# Reshaping a minibinder against LptE, swap by swap

The starting design is a 65-residue helical minibinder that rests its first helix against loops of the LPS-assembly lipoprotein LptE from Bacterioplanes sanyensis. Every structure and binding effect here is predicted; nothing comes from measurement.

Target sequence: MLLASLMLSGCGWQLRGSTDLSAAMQVMHLHSQASERFNQHLRLQLQYSGVLLTQRADDAPVQLWISAADIERRELSVGSDGQVSEYELNARLQARLQRQQSDSDVLYEIEARRIFANDINNVTGTQNTERAQREALQQELANQLMRRLQFTQLEAP

Starting binder: SNEDEEEKLLLIEALIYRLIVLAKYIIEAIEDGDDDNEEYLEALMQQFIATAEQLIKTIKELANQ

Co-folded model of the target and the binder:
Amino acid sequence: MLLASLMLSGCGWQLRGSTDLSAAMQVMHLHSQASERFNQHLRLQLQYSGVLLTQRADDAPVQLWISAADIERRELSVGSDGQVSEYELNARLQARLQRQQSDSDVLYEIEARRIFANDINNVTGTQNTERAQREALQQELANQLMRRLQFTQLEAP
Amino acid sequence: SNEDEEEKLLLIEALIYRLIVLAKYIIEAIEDGDDDNEEYLEALMQQFIATAEQLIKTIKELANQ
């Protein structure tokens, strides 16, 4: 019974989540200060959505400006021995969608977080885990920006 | 409805702009005259054709409303 209910509820989100980008986003130029990992993920998703990414800014009526991601690590919990048990990574990224014939830009603030365990008896393993989590955050930030673009409506130029 | 018609008109304008940009890049690739970029030129031409087909489809849908 729960599985049937979930299947019925799922139909509604597919109609929304599978929509292409706004018609105004068919041709874009990307200005990014983000990591190569983020940019690679974002470009692939934009191209899969049918966006023509231009070689020159002047060729596109829409400009997408992307900041570097700000990733902060903080101690989340402490174990019985008084040492850090878990770390939290918080990532933040800003983007701005600028249209050639629009009075205002659309601003996006994207946040993502991940938690990973600290094993004081396996420093190399913990460092590898953090690296993987930082890379996963880049992909998640790109996915969230893409979702925000999909829900953004623009007027024709 | 008016919203469906306006949405199709917006798409038509965007697809026309896309064709213009693709044509510009195709012309630039031909002017370079470098046989080494044959795959790039073919990809541009395939995108141009696909965009034109989508444009025709959208125009026909609008005309049948």
């Amino acid at each position: 019974m729960l599985l049937a209910s979930l299947m019925l509820s799922g139909c509604g989100w597919q109609l929304r989540g599978s929509t292409d980008l706004s018609a105004a986003m068919q041709v874009m130029h990307l200005h990014s200060q983000a990591s190569e990992r983020f940019n690679q993920h974002l470009r692939l998703q934009l191209q899969y959505s049918g966006v023509l990414l231009t070689q020159r800014a002047d060729d596109a009526p829409v400009q997408l400006w992307i900041s570097a991601a700000d990733i902060e690590r903080r101690e989340l919990s402490v174990g019985s021995d008084g040492q850090v048990s878990e770390y939290e990574l918080n990532a933040r990224l800003q983007a701005r969608l600028q249209r050639q014939q629009s009075d205002s830009d659309v601003l996006y603030e994207i946040e993502a977080r991940r938690i990973f365990a600290n094993d004081i008896n396996n420093v190399t393993g913990t460092q590898n885990t953090e690296r993987a989590q930082r890379e996963a955050l880049q992909q998640e930030l790109a996915n969230q920006l893409m979702r925000r673009l999909q829900f953004t409506q623009l007027e024709a130029p | 409805s008016n919203e469906d018609e306006e949405e199709k008109l917006l798409l038509i304008e965007a697809l026309i702009y896309r064709l213009i940009v693709l044509a510009k890049y195709i012309i630039e690739a031909i002017e370079d005259g470098d046989d080494d970029n044959e795959e790039y030129l073919e990809a541009l031409m395939q995108q141009f054709i696909a965009t034109a087909e989508q444009l025709i489809k959208t125009i026909k849908e609008l005309a049948n409303q």

Along that helix, the binder's L10, L11 and A14 meet the target's A156, A23 and Q26, respectively. Binder residues Y17, R18, V21 and L22 cover a greasy patch formed by the target's V27, L52 and P61. Farther on, the binder's K24, Y25 and E28, with Y40 from helix 2, face the target's polar stretch from T54 to D59.

Each round makes swaps in the template, the best design so far, and is judged against it.

## 1. Is predicted binding to LptE enhanced by R18W with E28R?

No, it is greatly diminished. In the template, R18 hydrogen-bonds to the target's backbone at Q26 and G50 while lying across V27 and L52, and E28 forms a salt bridge with the target's R56. The variant has no reliable pose. A bulky ring may fit poorly at 18, and arginine at 28 could repel R56, but their effects cannot be separated.

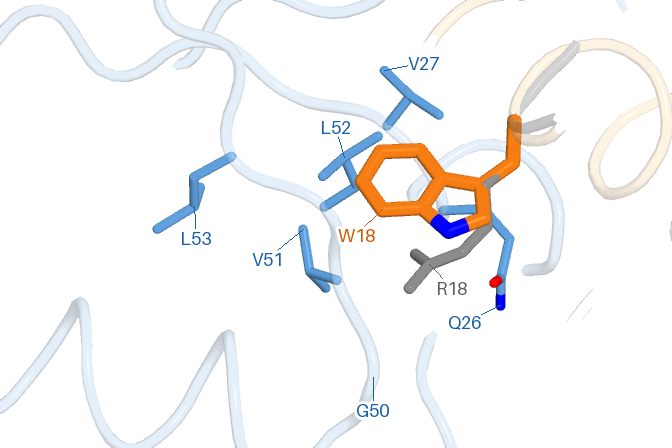
R18W overlaid on the template's pose near target Q26, V27, G50 and L52, with the old side chain gray, the new one orange and target residues blue. Here and below, any dashes link polar atoms that lie close in one sampled model; the text follows the consensus of the predictions, so the two can differ.

## 2. Could Y25F give the binder a tighter hold on the target?

No, the predicted hold is far looser. Y25 nestles against the target's T54, Q55 and D59, hydrogen-bonding to D59 and the Q55 backbone. Phenylalanine lacks only the hydroxyl, yet the binder no longer settles convincingly, suggesting that those bonds anchor it.

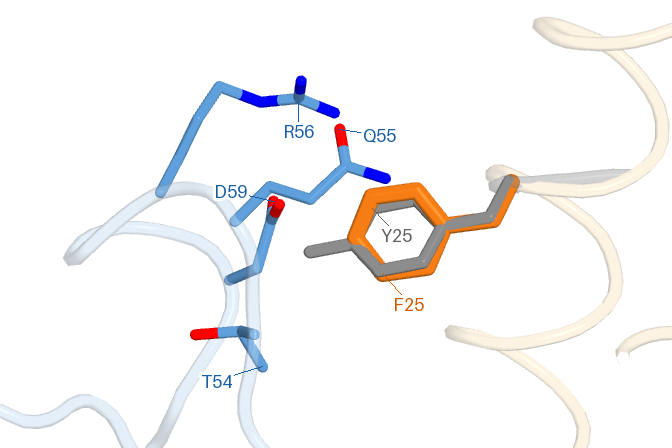
Y25F overlaid on the template's pose beside target T54, Q55, R56 and D59.

## 3. Is Y25F with T58V likely to be harmful to binding?

Yes, it is predicted to be very harmful. The binder's T58, on helix 2, has no lasting target contact, and valine there does not restore a dependable pose. The missing hydroxyl at 25 is probably explanation enough.

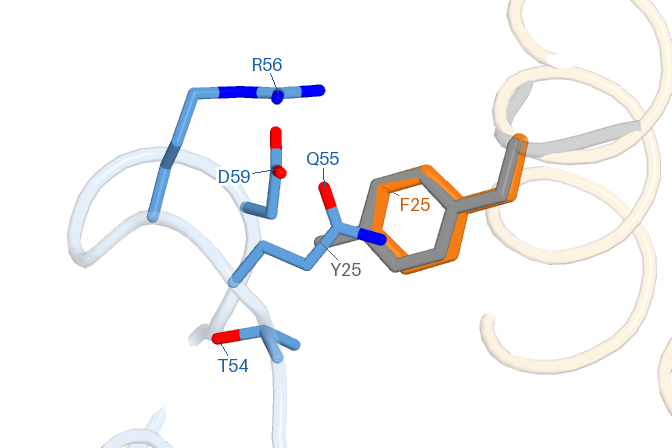
Y25F from this pair, placed on the template's pose near target T54, Q55 and D59.

## 4. Does V21P with E28D enhance binding?

No, modelled binding drops sharply. V21 normally leans on the target's L52, but this variant's placement is uncertain. Proline tends to disrupt helices, and the shorter aspartate may not reach the target's R56; either could contribute.

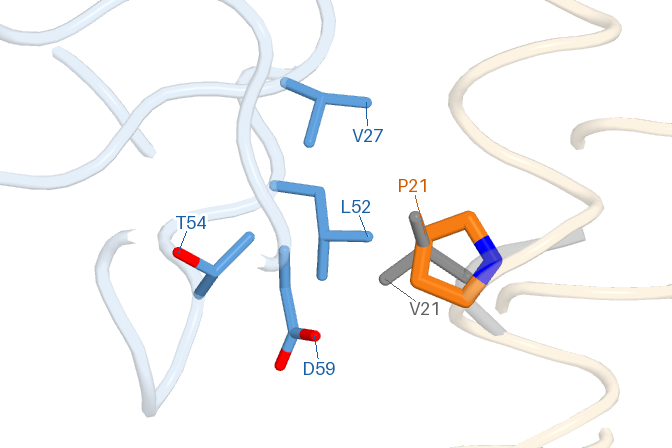
V21P overlaid on the template's pose near target V27, L52, T54 and D59.

## 5. Could V21A with E28R tighten the hold?

No, a much looser hold is expected, with no trustworthy pose. Alanine suits a helix but offers the target's L52 less surface than valine. The charge facing the target's R56 is also reversed again, so the cost of alanine alone is unknown.

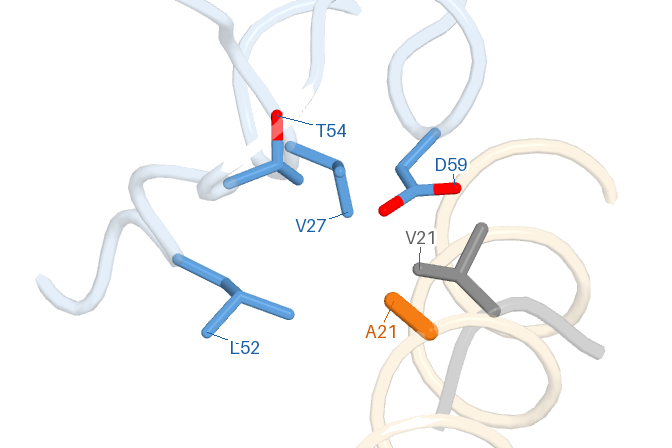
V21A near target V27, L52, T54 and D59.

## 6. Is Y17M likely to harm binding?

No, it is predicted to be neutral. Y17 touches the target's V27 and P61 and hydrogen-bonds to the D59 backbone. Methionine keeps only the P61 contact, so this tyrosine's hydrogen bond appears dispensable.

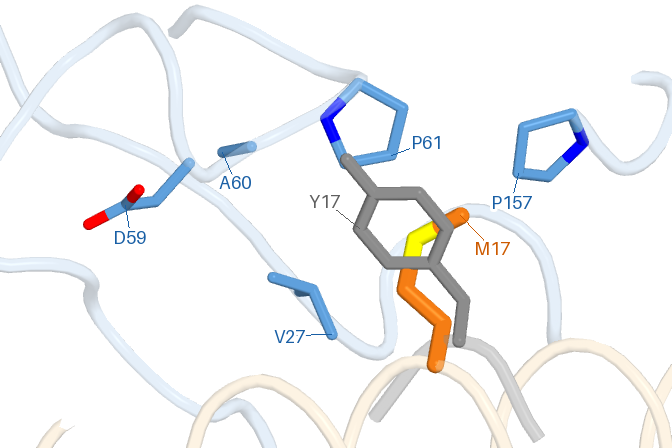
Y17M beside target V27, D59, A60 and P61.

## 7. Is binding enhanced by the Y17L and E28Y variant?

No, predicted binding is diminished, and the pose becomes doubtful. Leucine cannot make Y17's hydrogen bond, and tyrosine cannot make E28's salt bridge with the target's R56. Since position 17 tolerates methionine, the lost charge is the likelier cause.

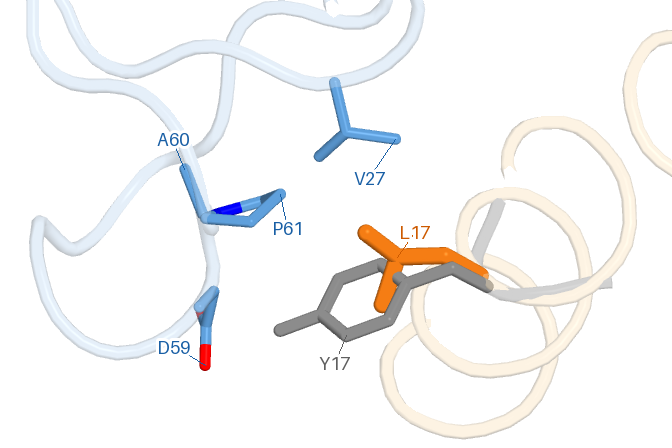
Y17L placed on the template's pose near target V27, D59 and P61.

## 8. Could L10A with K60E give a tighter hold?

Yes, the computed hold is tighter. L10 rests on the target's A156, whereas alanine only grazes A23 and A156, and the binder's L11 picks up the target's Q26. Neither residue at binder position 60 makes a lasting contact. Trimming the leucine may let the helix settle, but neither swap is tested alone. Both enter the template.

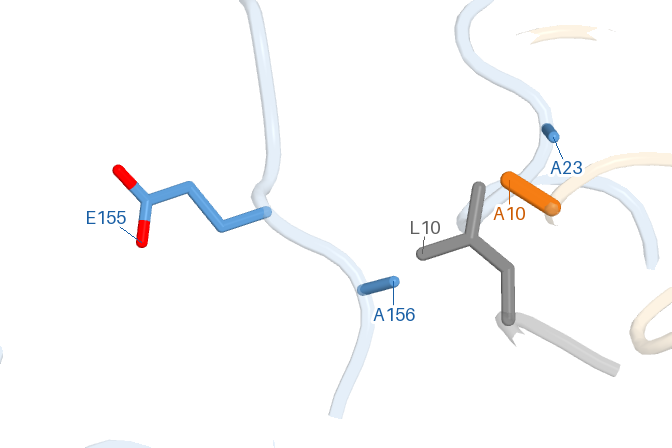
L10A near target A23, E155 and A156.

## 9. Is K57A likely to be harmful?

No, its predicted effect is neutral. Neither lysine nor alanine at this helix 2 position engages the target consistently, and the template keeps K57.

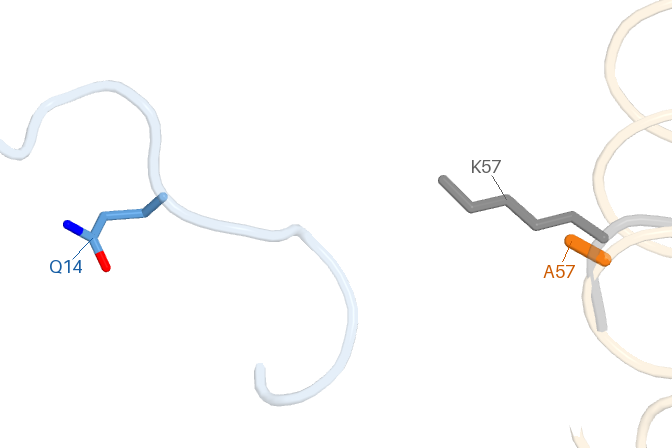
K57A with target Q14.

## 10. Does E28D with Q54T enhance binding?

No, modelled binding is diminished. Aspartate keeps the negative charge but loses the salt bridge to the target's R56, presumably for lack of reach. The binder's Q54 only brushes the target's S18, and threonine makes no persistent contact. The pose also shifts, and the lost bridge is a plausible, unproven reason.

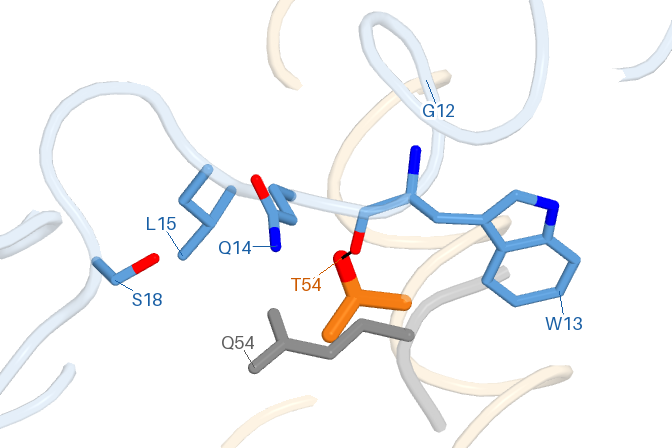
Q54T near target W13, Q14, L15 and S18.

## 11. Could A14H with L22N tighten the hold?

No, the predicted hold is far looser, and no clear pose emerges. In the template, A14 sits against the target's A23 and Q26, and L22 against L52. Histidine may crowd the first spot, while asparagine puts a polar group on a greasy surface.

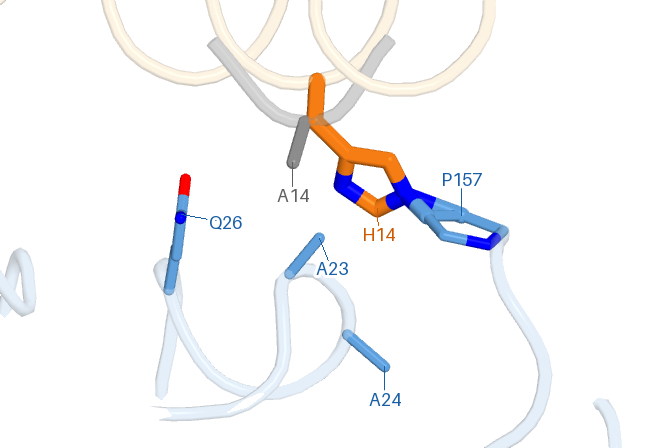
A14H near target A23, A24, Q26 and P157.

## 12. Is R18M likely to harm binding?

No, it is predicted to be beneficial. Methionine gives up arginine's hydrogen bonds to the target's backbone but lies against Q26, V27 and L52. A flexible, greasy chain seems to suit this patch even without a polar tip. M18 joins the template.

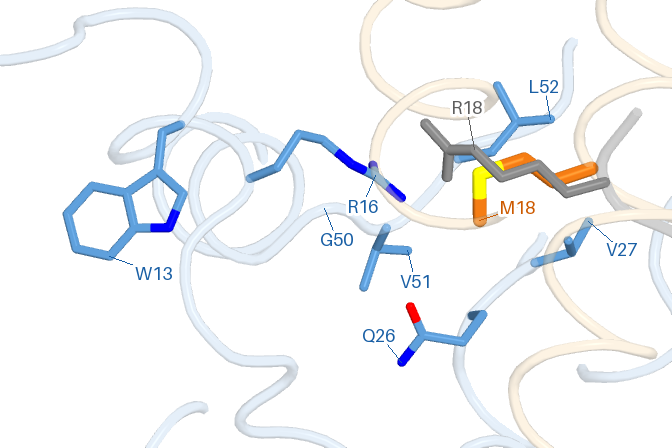
R18M among target Q26, V27, G50 and L52.

## 13. Is binding enhanced by Y17L alone?

No, predicted binding is essentially unaltered. Leucine keeps the contact with the target's V27, adds P61 and drops the bond to the D59 backbone, while the binder's L11 slips off Q26. Hydrophobic contact seems sufficient at 17, which again points toward E28Y in round 7, though the template has since changed. Y17 stays.

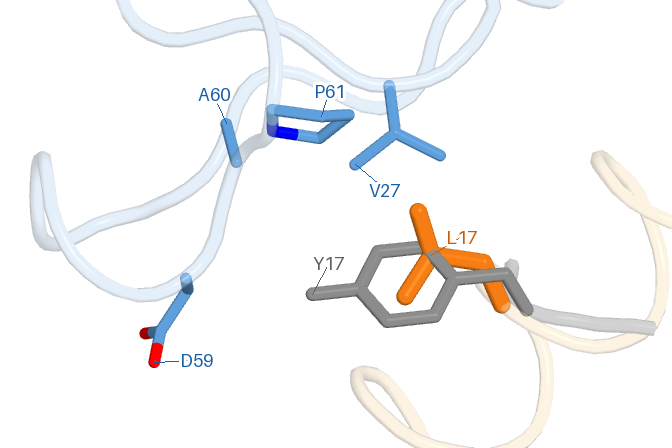
Y17L beside target V27, D59, A60 and P61.

## 14. Could L11Q with M18K give a tighter hold?

No, the modelled hold stays similar. Like methionine, lysine lies on the target's V27 and L52, and it adds hydrogen bonds to Q26 and the G50 backbone. Glutamine at 11 loses leucine's contact with Q26 and only skims the target's T19 and A23, while the binder's A14 gains A23. Gains and losses may cancel, and neither swap is kept.

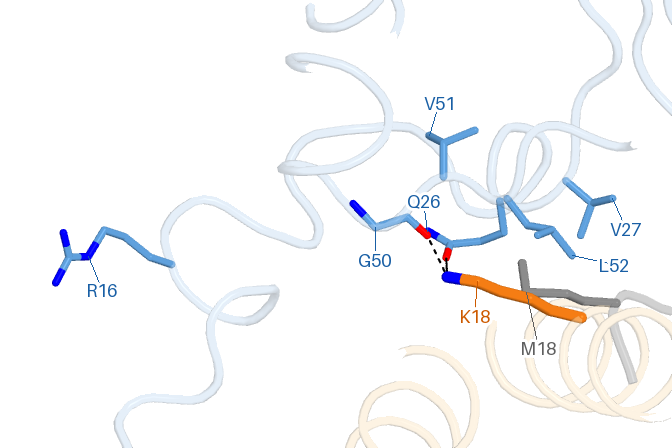
M18K, from the pair with L11Q, near target Q26, V27, G50 and L52.

## 15. Is M18K with A43D likely to be harmful?

No, the pair is predicted to be beneficial. Lysine again combines packing on the target's V27 and L52 with bonds to Q26 and the G50 backbone. This time L11 remains, and the binder's L15 also reaches Q26. Position 43 has no lasting target contact before or after, so lysine is the more visible contributor, though aspartate could help indirectly. Both swaps are carried forward.

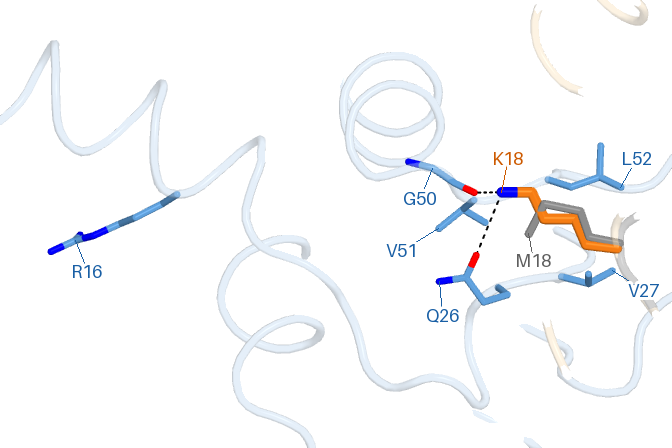
M18K, from the pair with A43D, near target Q26, V27, G50 and L52.

## 16. Does K18L with Y25N enhance binding?

No, predicted binding is greatly diminished, leaving no credible pose. Leucine cannot make K18's hydrogen bonds, and asparagine is probably too short to reproduce Y25's contacts with the target's T54, Q55 and D59. Methionine manages without polar bonds at 18, whereas even Y25F is costly, so Y25N is the stronger suspect.

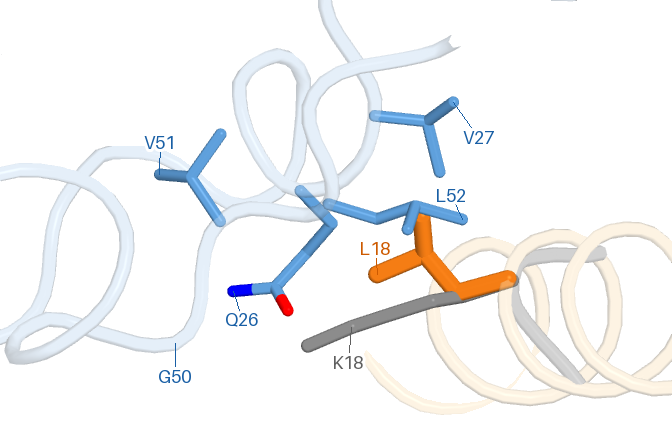
K18L overlaid on the template's pose near target Q26, V27, G50 and L52.

## Where the design ends up

The best design comes from round 15 and differs from the start by L10A, R18K, A43D and K60E. Its predicted binding is far better than the starting design's, and its interface is modelled with confidence.

Final binder: SNEDEEEKLALIEALIYKLIVLAKYIIEAIEDGDDDNEEYLEDLMQQFIATAEQLIKTIEELANQ

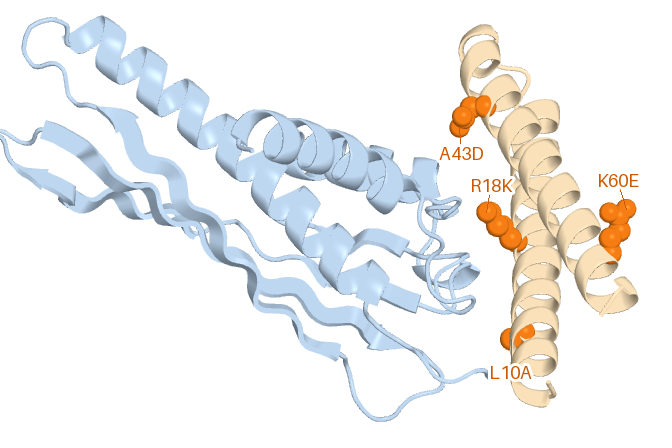
The final complex, with the target pale blue, the binder pale orange and side chains that differ from the start as orange spheres.

## What LptE wants from a binder

The predictions favor tyrosine at binder position 25, its hydroxyl serving the target's Q55 and D59. They favor a long, flexible chain at 18 across the target's V27 and L52: methionine improves on arginine, and lysine adds hydrogen bonds in the best design. Position 17 is more forgiving, accepting tyrosine, methionine or leucine.

Evidence from paired swaps is less certain, but supports glutamate at 28 to reach the target's R56, hydrophobic residues at 21 and 22 against L52, small ones at 10 and 14, and leucine at 11 near Q26. The binder's K24 pairs with the target's D59, and Y40 bonds to Q55, though neither is tested.

Above all, the predictions argue against removing the hydroxyl at 25. They also discourage, more tentatively, shortening or neutralizing E28 or reversing its charge, large rings at 14 or 18, proline or alanine at 21, and a polar residue at 22.